The target is a SUKH-3 domain-containing protein from Hymenobacter, possibly a single domain of it.

Target sequence: MQEIPNSALGCRFSPLTEDCLRKAGWHAGRKVLTLKYRAYLSFYERYSWFPEVAAFLGEFGDLTIKFKQDEGGSDTLNTHACDASAGVDVSWIQEDYARRIGHSQFCVIGTAFSNHLLLFMDGAGRVYGGFDDYLCYIAEDGTKAIERICTNQPVQEIS

Starting nanobody, numbered sequentially along the chain: QVQLVQSGGGLVQAGGSLRLSCAASVRLSNVLNMGWYRQAPGKQRELVADINRNGRPYYADSGKGRFTISRDNAKNTVYLQMNRLKPEDTAVYYCHALVHNPSLRLAWGQGTQVTVSS

This is the structural model for those sequences.
């Protein structure tokens, strides 16, 4: 029987990103209850609810992840998804962003850059960022999104 | 590398005015949002005002009606005109910019002290 090796922890994240996650309270195998997220995000805020969002928030939810930027400053990636959702009007964002992406199946998962950039995920696990009329594609899943944000990687703007 | 250079702080009597400036080392077309936070001793940093790339301003309640934010794309600079200053406006003011090109990042200025005497 072949078990997943304990060293699988390092495969998803660079050492720099893993350090940021662990300082925020993450560890491999972390699980938090997702019922509160589903109740607030799906029932109250009326987002679509997906297995991909549940898996992401179940491992990474309710973290304030500090990461360094070039020039010596630091910033945050915040996965308090309910707080993130409470700060935006779901309906207008889903209308404009949904039209530009080409579908309306999203759920908010957090914010980045001192809560300036809204982060949201679709049913395929793809992660997008939004700020006013700015919309971008960040990554194909939540793990890659964390890595790209924490290491200041470029993202693709969606017109 | 994005650098924000602040100027314009200082000491002023209550009821007076100050204009803060923040010059970016990048074109403002690469800046999604730019403005100021402030932090008084023993308090958390709070947003004061910002302006997005389309020129739409936002003002926190603390300065609404007294403060005006504007941008000058030719000089890569934003300005915060602060009128009818009160002692409670005393704080260190930090310019910030959310830059999207070549990568998403939030840049901060060095901070400038604003002191309003009664």
């Amino acid at each position: 029987m072949q078990e997943i090796p304990n060293s699988a922890l390092g495969c998803r994240f660079s050492p720099l990103t893993e350090d940021c996650l662990r300082k925020a309270g993450w560890h491999a195998g972390r699980k938090v209850l997702t019922l509160k997220y589903r109740a607030y995000l799906s029932f109250y805020e009326r987002y679509s609810w997906f297995p991909e969002v549940a898996a992401f928030l179940g491992e990474f939810g309710d973290l304030t992840i500090k990461f360094k930027q070039d020039e010596g400053g630091s910033d945050t990636l915040n996965t308090h998804a309910c707080d993130a959702s409470a700060g935006v009007d779901v309906s207008w964002i889903q209308e404009d962003y949904a039209r530009r992406i080409g579908h309306s199946q999203f759920c908010v998962i957090g914010t980045a850059f001192s809560n300036h950039l809204l982060l949201f995920m679709d049913g395929a696990g793809r992660v997008y960022g939004g700020f006013d009329d700015y919309l971008c594609y960040i990554a194909e899943d939540g793990t890659k999104a964390i890595e790209r944000i924490c290491t200041n990687q470029p993202v693709q703007e969606i017109s | 590398q994005v650098q924000l250079v602040q100027s314009g702080g200082g000491l002023v009597q209550a009821g007076g005015s100050l204009r803060l400036s923040c010059a970016a080392s990048v074109r403002l077309s690469n800046v999604l949002n730019m403005g100021w936070y402030r932090q008084a001793p023993g308090k958390q940093r709070e947003l004061v005002a910002d302006i997005n790339r389309n020129g739409r301003p936002y003002y926190a309640d603390s300065g609404k009606g007294r403060f005006t934010i504007s941008r000058d794309n030719a000089k890569n600079t934003v300005y915060l005109q602060m009128n009818r200053l009160k002692p409670e406006d005393t704080a260190v003011y930090y310019c910030h910019a959310l830059v999207h090109n070549p990568s998403l990042r939030l840049a901060w200025g060095q901070g400038t002290q604003v002191t309003v005497s009664s």

Every structure and outcome here is computed, so each verdict comes from a prediction and none from an assay.

The first mutant has serine in place of Leu32, a CDR1 residue that rests against the target's Tyr134. The predicted effect is neutral, and the starting design remains the current lead. Ser32 still touches Tyr134. Elsewhere, the binder's Leu47 and Asp50 reach the target's Phe131, but Asp50 sits near the like-charged Asp132, and CDR2 loses polar links to Asp132 and Asp133. These gains and losses may cancel.

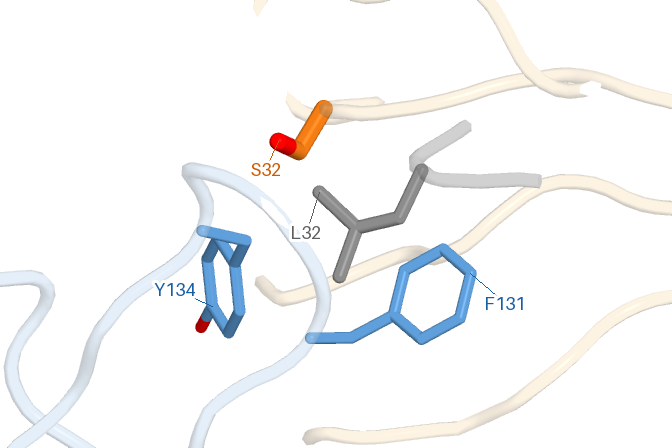
Serine in place of Leu32 near the target's Phe131 and Tyr134, with the old side chain gray, the new one orange and target residues blue. The close-ups each come from a single predicted structure, whose polar contacts are dashed; the text goes by what most predictions agree on, which may be fewer bonds.

The next mutant combines aspartate in place of Asn52 with glycine in place of His100. In CDR2, Asn52 hydrogen bonds to the target's Asp132, while His100 in CDR3 lies against Tyr134. The pair is computed to be strongly unfavorable, and the nanobody can no longer be placed reliably. Aspartate probably repels Asp132, and glycine leaves no side chain to cover Tyr134, but their shares cannot be separated.

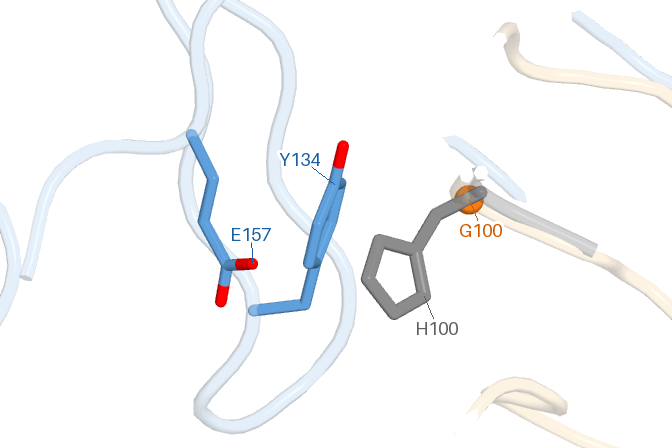
Glycine in place of His100, with the target's Tyr134 and Glu157.

Histidine goes in place of Arg53, a CDR2 residue that forms salt bridges with the target's Asp133 and Glu157 and leans on Tyr134. The predicted effect is negative. The binding arrangement becomes uncertain, plausibly because histidine, shorter and mostly uncharged, is a poor partner for these carboxylates.

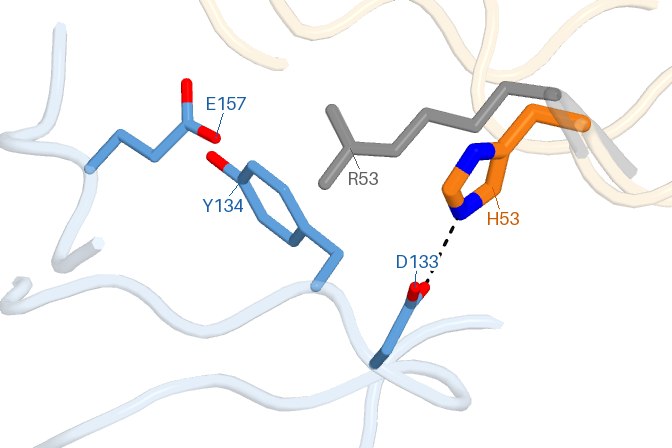
Histidine in place of Arg53, with the target's Asp133, Tyr134 and Glu157.

Two CDR3 mutations come together, serine in place of His96 and valine in place of Leu98. The original residues contact the target's His116 and Phe113, respectively. This mutant is computed to be unfavorable and has no dependable modelled complex. Both replacements are smaller and may leave the target's rings poorly covered, though either could be responsible.

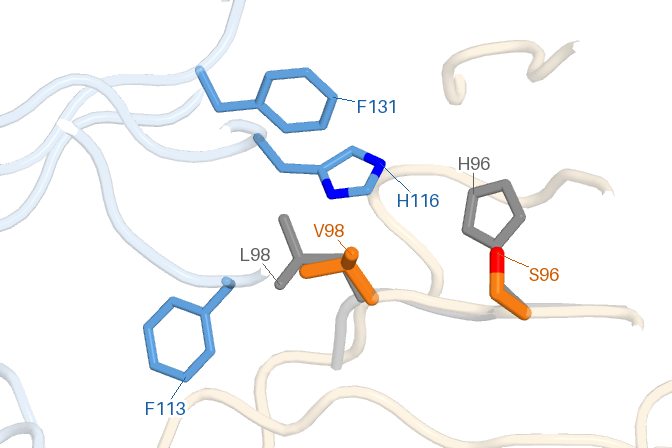
Valine in place of Leu98 and serine in place of His96, with the target's Phe113, His116 and Phe131.

In CDR1, lysine is tried in place of Asn33, which sits against the target's Phe131. The predicted effect is strongly positive, and this mutant becomes the current lead. Lys33 keeps the Phe131 contact and extends to His116, touching it and forming a hydrogen bond. Nearby, the binder's Tyr37 gains a hydrogen bond to the backbone of Ser114, Leu47 meets His116, and Leu98 meets Phe131. Lysine probably suits the site because its hydrocarbon stem can lie along the rings while its amine supplies a donor.

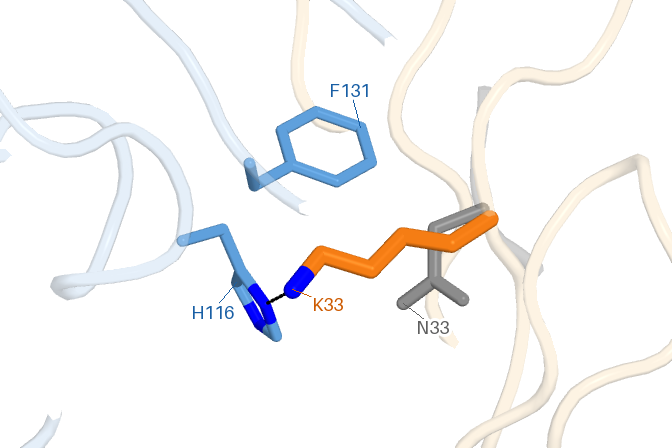
Lysine in place of Asn33, with the target's His116 and Phe131.

Next comes glutamine in place of Arg105, a CDR3 residue that forms a salt bridge with the target's Glu71 in the current lead. The mutation is computed to be favorable and is carried forward along with Lys33. Gln105 rests against Glu71 without the charge pairing, and the backbone of the binder's Val2 now hydrogen bonds to that glutamate. The smaller side chain may let the nanobody's N-terminus settle closer, which could outweigh the lost salt bridge.

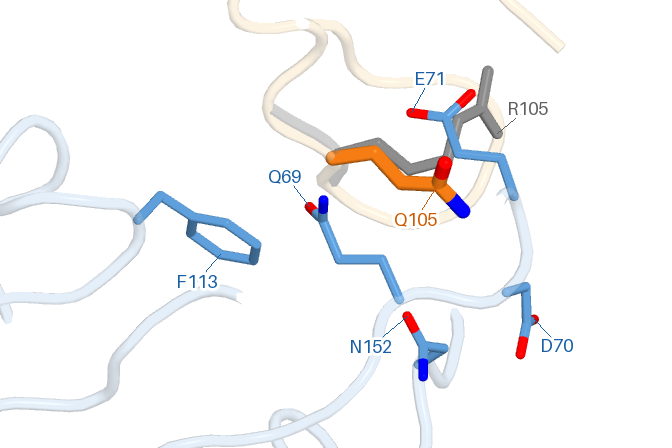
Glutamine in place of Arg105, with the target's Gln69, Asp70, Glu71, Phe113 and Asn152.

Arginine is put in place of Lys33, which hydrogen bonds to the target's His116 and touches both it and Phe131. Here the predicted effect is strongly negative. Arg33 still lies against these rings, but the hydrogen bond is gone. Positive charge alone seems insufficient, and the broad guanidinium group may not fit where lysine's compact amine does.

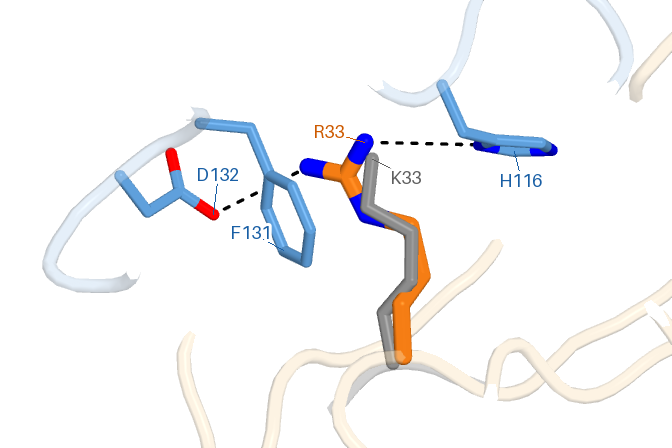
Arginine in place of Lys33, with the target's His116, Phe131 and Asp132.

Another mutant carries tyrosine in place of Leu104, the CDR3 residue that nestles among the target's Phe113, Tyr134 and Val155. It is computed to be highly unfavorable. No trustworthy placement emerges, so the new contacts are unknown, but a large, rigid ring may be too much for this hydrophobic patch.

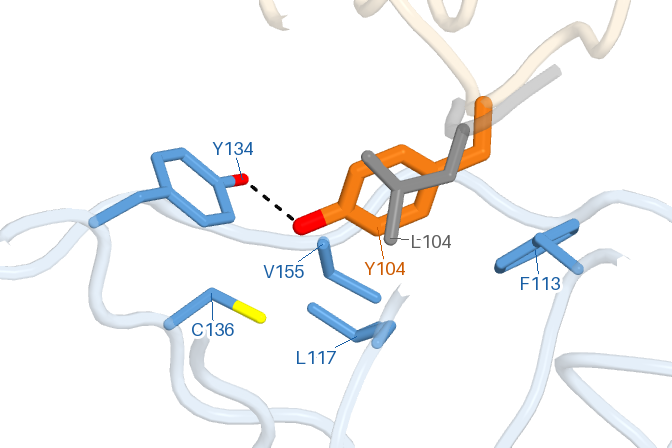
Tyrosine in place of Leu104, with the target's Phe113, Leu117, Tyr134, Cys136 and Val155.

Further along CDR3, alanine goes in place of Leu106, which contacts the target's Asp75, Phe113 and His116 and hydrogen bonds through its backbone to Gln69. The predicted effect is negative by a wide margin. Ala106 retains the backbone bond and the Asp75 contact but no longer reaches Phe113 or His116, and the binder's Val2 and Gln105 both lose hold of Glu71. Leucine's bulk against the rings likely anchors this side of the interface.

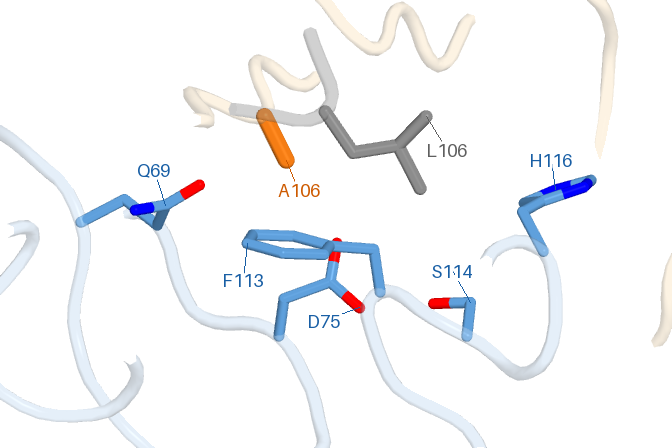
Alanine in place of Leu106, with the target's Gln69, Asp75, Phe113, Ser114 and His116.

Arginine is then tried in place of Leu32, which in the current lead touches the target's Phe131 as well as Tyr134. The mutation is computed to be strongly unfavorable. Arg32 keeps both contacts and even adds a salt bridge to Glu157, while the binder's Val2 loses its bond to Glu71. The contacts do not readily explain so large a drop.

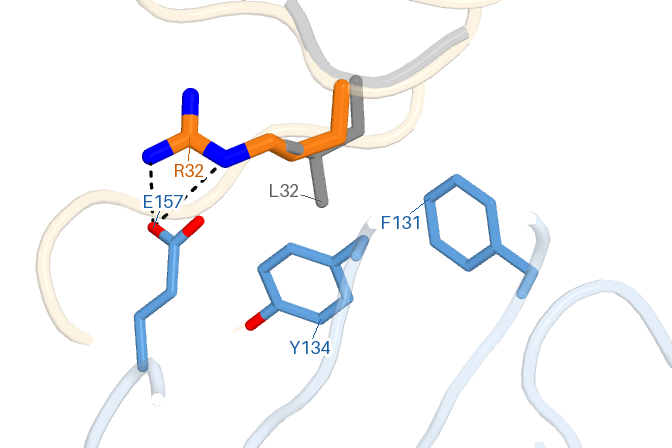
Arginine in place of Leu32, with the target's Phe131, Tyr134 and Glu157.

The following mutant has glutamine in place of Leu98, a CDR3 side chain now lying against the target's Phe113 and Phe131. Its predicted effect is sharply negative, and the complex cannot be modelled with confidence. A polar amide next to these phenylalanines would probably shed water without finding hydrogen-bond partners in return.

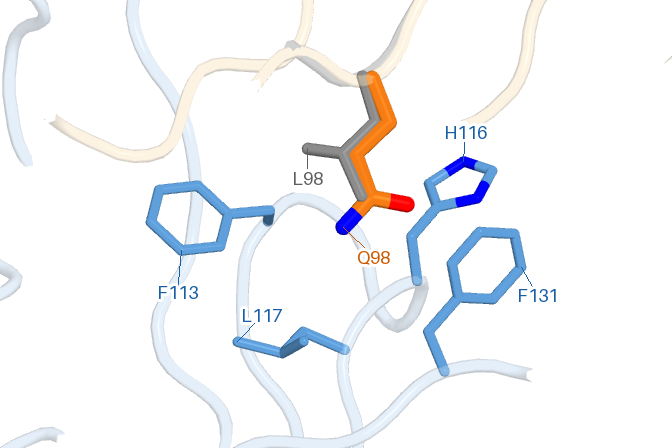
Glutamine in place of Leu98, with the target's Phe113, His116, Leu117 and Phe131.

Histidine in place of Lys33 is paired with glycine in place of Pro102. Lys33 engages the target's His116 and Phe131, while Pro102 in CDR3 touches Pro154 and shares a backbone hydrogen bond with Val155. Together they are computed to be very unfavorable. His33 makes the same kinds of contact as lysine, and Gly102 keeps the backbone bond but leaves Pro154. The binder's Leu32 and Leu98 slip off Phe131, and Val2 loses Glu71. Altered packing around Phe131, a looser CDR3, or both could be the cause.

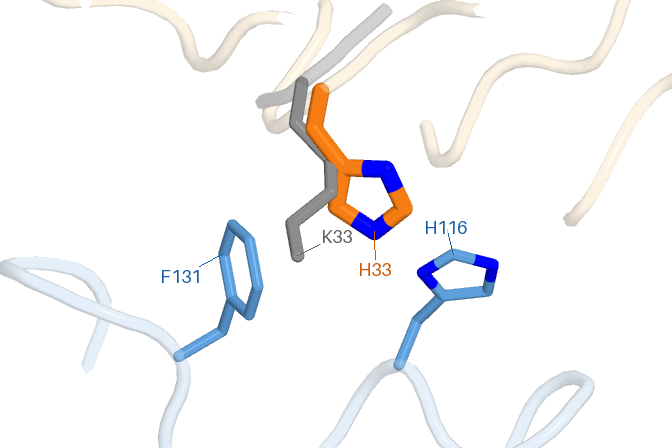
Histidine in place of Lys33, with the target's His116 and Phe131.

Proline goes in place of Leu32, the CDR1 neighbor of the target's Phe131 and Tyr134. The predicted effect is negative. Pro32 still touches both rings, but the binder's Arg53 loses its salt bridge to Asp133. Since serine was tolerated here in the starting design, proline's constraint on the backbone is a likelier cause than its smaller size.

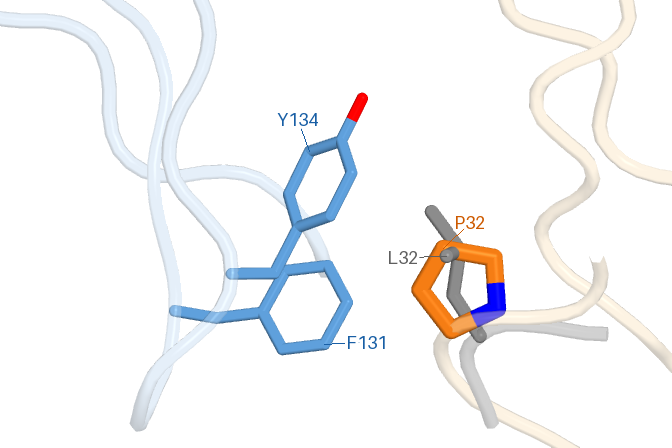
Proline in place of Leu32, with the target's Phe131 and Tyr134.

The next pair is aspartate in place of Asn30 and glutamine in place of His100. Asn30, in CDR1, has no consistent contact with the target. His100 now lies against the target's Tyr134, Val155 and Glu157, hydrogen bonding to Tyr134 and the Val155 backbone. The combination is computed to be favorable and becomes the current lead, retaining Lys33 and Gln105.

Asp30 also stays clear of the target, while Gln100 keeps its hold on Tyr134 and hydrogen bonds to Glu157. The binder's Ser103 and Gln105 gain hydrogen bonds to the backbones of Asn152 and Glu71, respectively. In exchange, Pro102 lets go of Pro154 and Val155, and Arg53 of Asp133. A flexible amide may help CDR3 reseat itself, although neither mutation is tested alone.

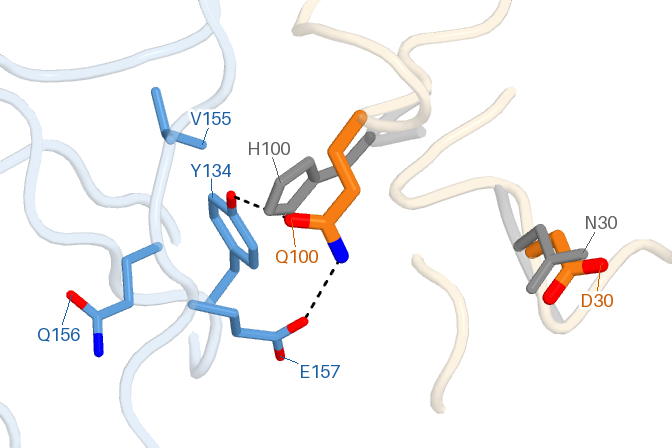
Glutamine in place of His100 and aspartate in place of Asn30, with the target's Tyr134, Val155, Gln156 and Glu157.

Isoleucine in place of Leu32 comes with aspartate in place of Arg53. Leu32 rests on the target's Phe131 and Tyr134, and Arg53 pairs with Glu157. The predicted effect is strongly negative, with no credible docked arrangement. Reversing the charge beside Glu157 is the natural suspect, consistent with the earlier histidine result at position 53, but isoleucine's branched shape may contribute.

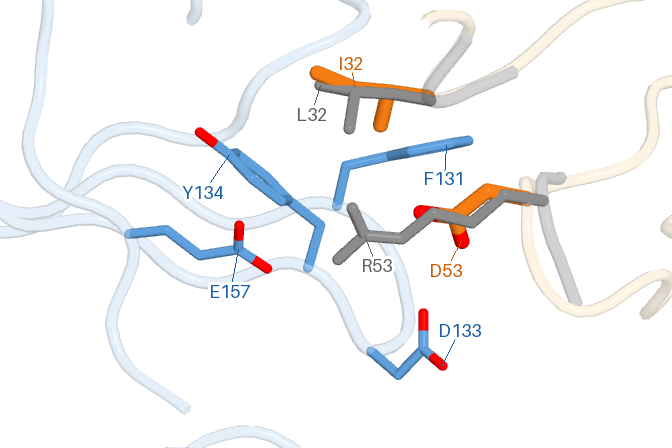
Isoleucine in place of Leu32 and aspartate in place of Arg53, with the target's Phe131, Asp133, Tyr134 and Glu157.

Tyrosine in place of Leu104 is revisited in the current lead, where the leucine contacts the target's Phe113 and Val155. Again it is computed to be strongly unfavorable. This time the contacts can be read: Tyr104 keeps those partners, adds Leu117, Tyr134 and Cys136, and hydrogen bonds to Tyr134. However, the binder's Gln105 loses its bond to the Glu71 backbone. Accommodating the ring may displace CDR3, so more contact need not mean a better fit.

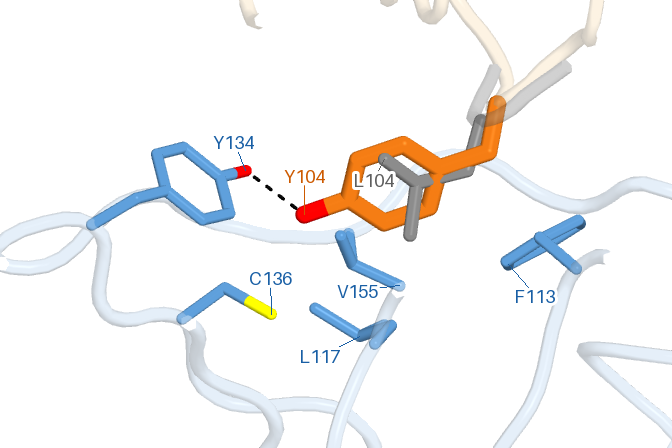
Tyrosine in place of Leu104, with the target's Phe113, Leu117, Tyr134, Cys136 and Val155.

Phenylalanine is also tried in place of Leu104, against the same Phe113 and Val155 of the target. The predicted effect is negative, though less so than with tyrosine. Phe104 additionally reaches Leu117 and Tyr134, while the binder's Ser103 loses its bond to the Asn152 backbone. This suggests that the ring itself disturbs the loop and that tyrosine's hydroxyl adds to the cost.

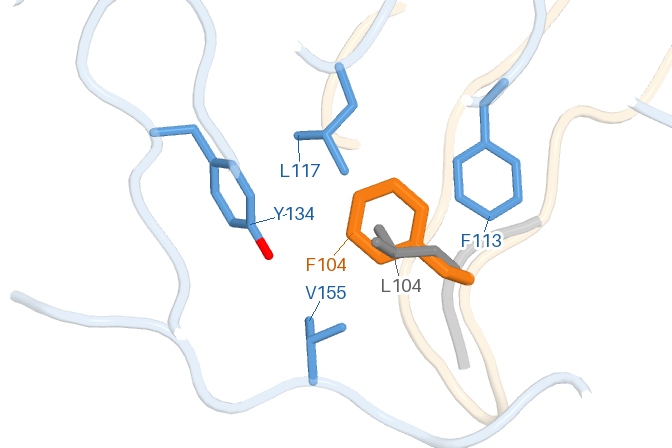
Phenylalanine in place of Leu104, with the target's Phe113, Leu117, Tyr134 and Val155.

Serine in place of Asp50 is combined with valine in place of Leu104. Asp50, in CDR2, only grazes the target's His116, while Leu104 spans Phe113 and Val155. This mutant is computed to be unfavorable. Ser50 makes no lasting contact, and Val104 reaches only Phe113. The binder's Arg53 regains Asp133 and Gln100 shifts from Glu157 to Val155, while Ser103 loses its bond to Asn152 and Gln105 comes away from Gln69. Valine may be too short for the patch, though its effect is not isolated.

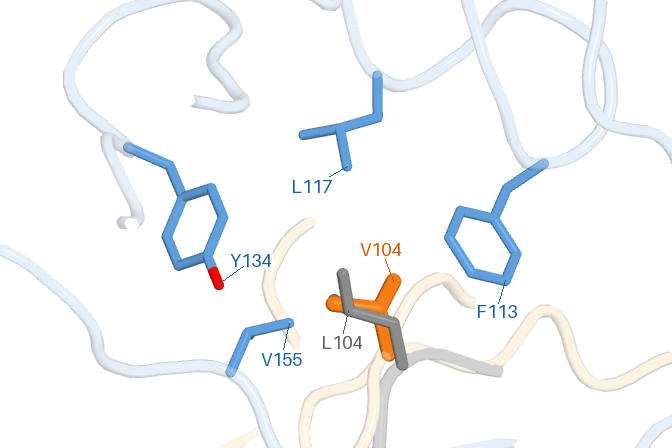
Valine in place of Leu104, with the target's Phe113, Leu117, Tyr134 and Val155.

The best design overall carries Asp30, Lys33, Gln100 and Gln105. It is predicted to bind far better than the starting nanobody, with a confidently modelled interface.

Final sequence: QVQLVQSGGGLVQAGGSLRLSCAASVRLSDVLKMGWYRQAPGKQRELVADINRNGRPYYADSGKGRFTISRDNAKNTVYLQMNRLKPEDTAVYYCHALVQNPSLQLAWGQGTQVTVSS

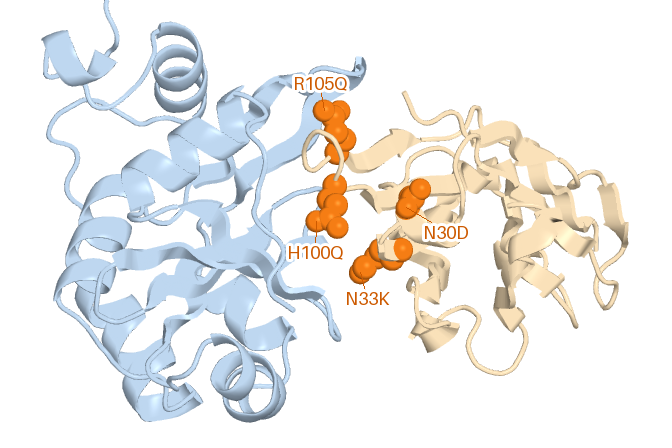
The whole final complex, with the target pale blue, the binder pale orange and the side chains that differ from the start as orange spheres.

The predictions favor a binder that covers the target's Phe113, His116, Phe131 and Tyr134 with side chains of well-matched size. Lysine at binder position 33 gives the clearest gain, lying along Phe131 and hydrogen bonding to His116, which the binder's Tyr37, Leu47 and His96 also contact. Leucine is preferred at 98 against Phe113 and Phe131, at 104 against Phe113 and Val155, and at 106 against His116. No replacement tried improves on Leu32 beside Phe131 and Tyr134.

Around this core, the predictions favor arginine at 53 facing the target's Glu157, and the design keeps Asn52, Asn54 and Arg56 opposite Asp132 and Asp133. Glutamine suits position 105 beside Glu71, and appears to suit 100 beside Tyr134 and Glu157, though that gain comes together with Asp30.

The predictions argue against aromatic rings at 104, alanine at 106, a polar amide at 98, arginine at 33, and arginine or proline at 32. Acidic residues at 52 or 53 also look risky, though they appear only in paired mutations. Even beside the target's acidic residues, an added salt bridge does not guarantee a predicted gain.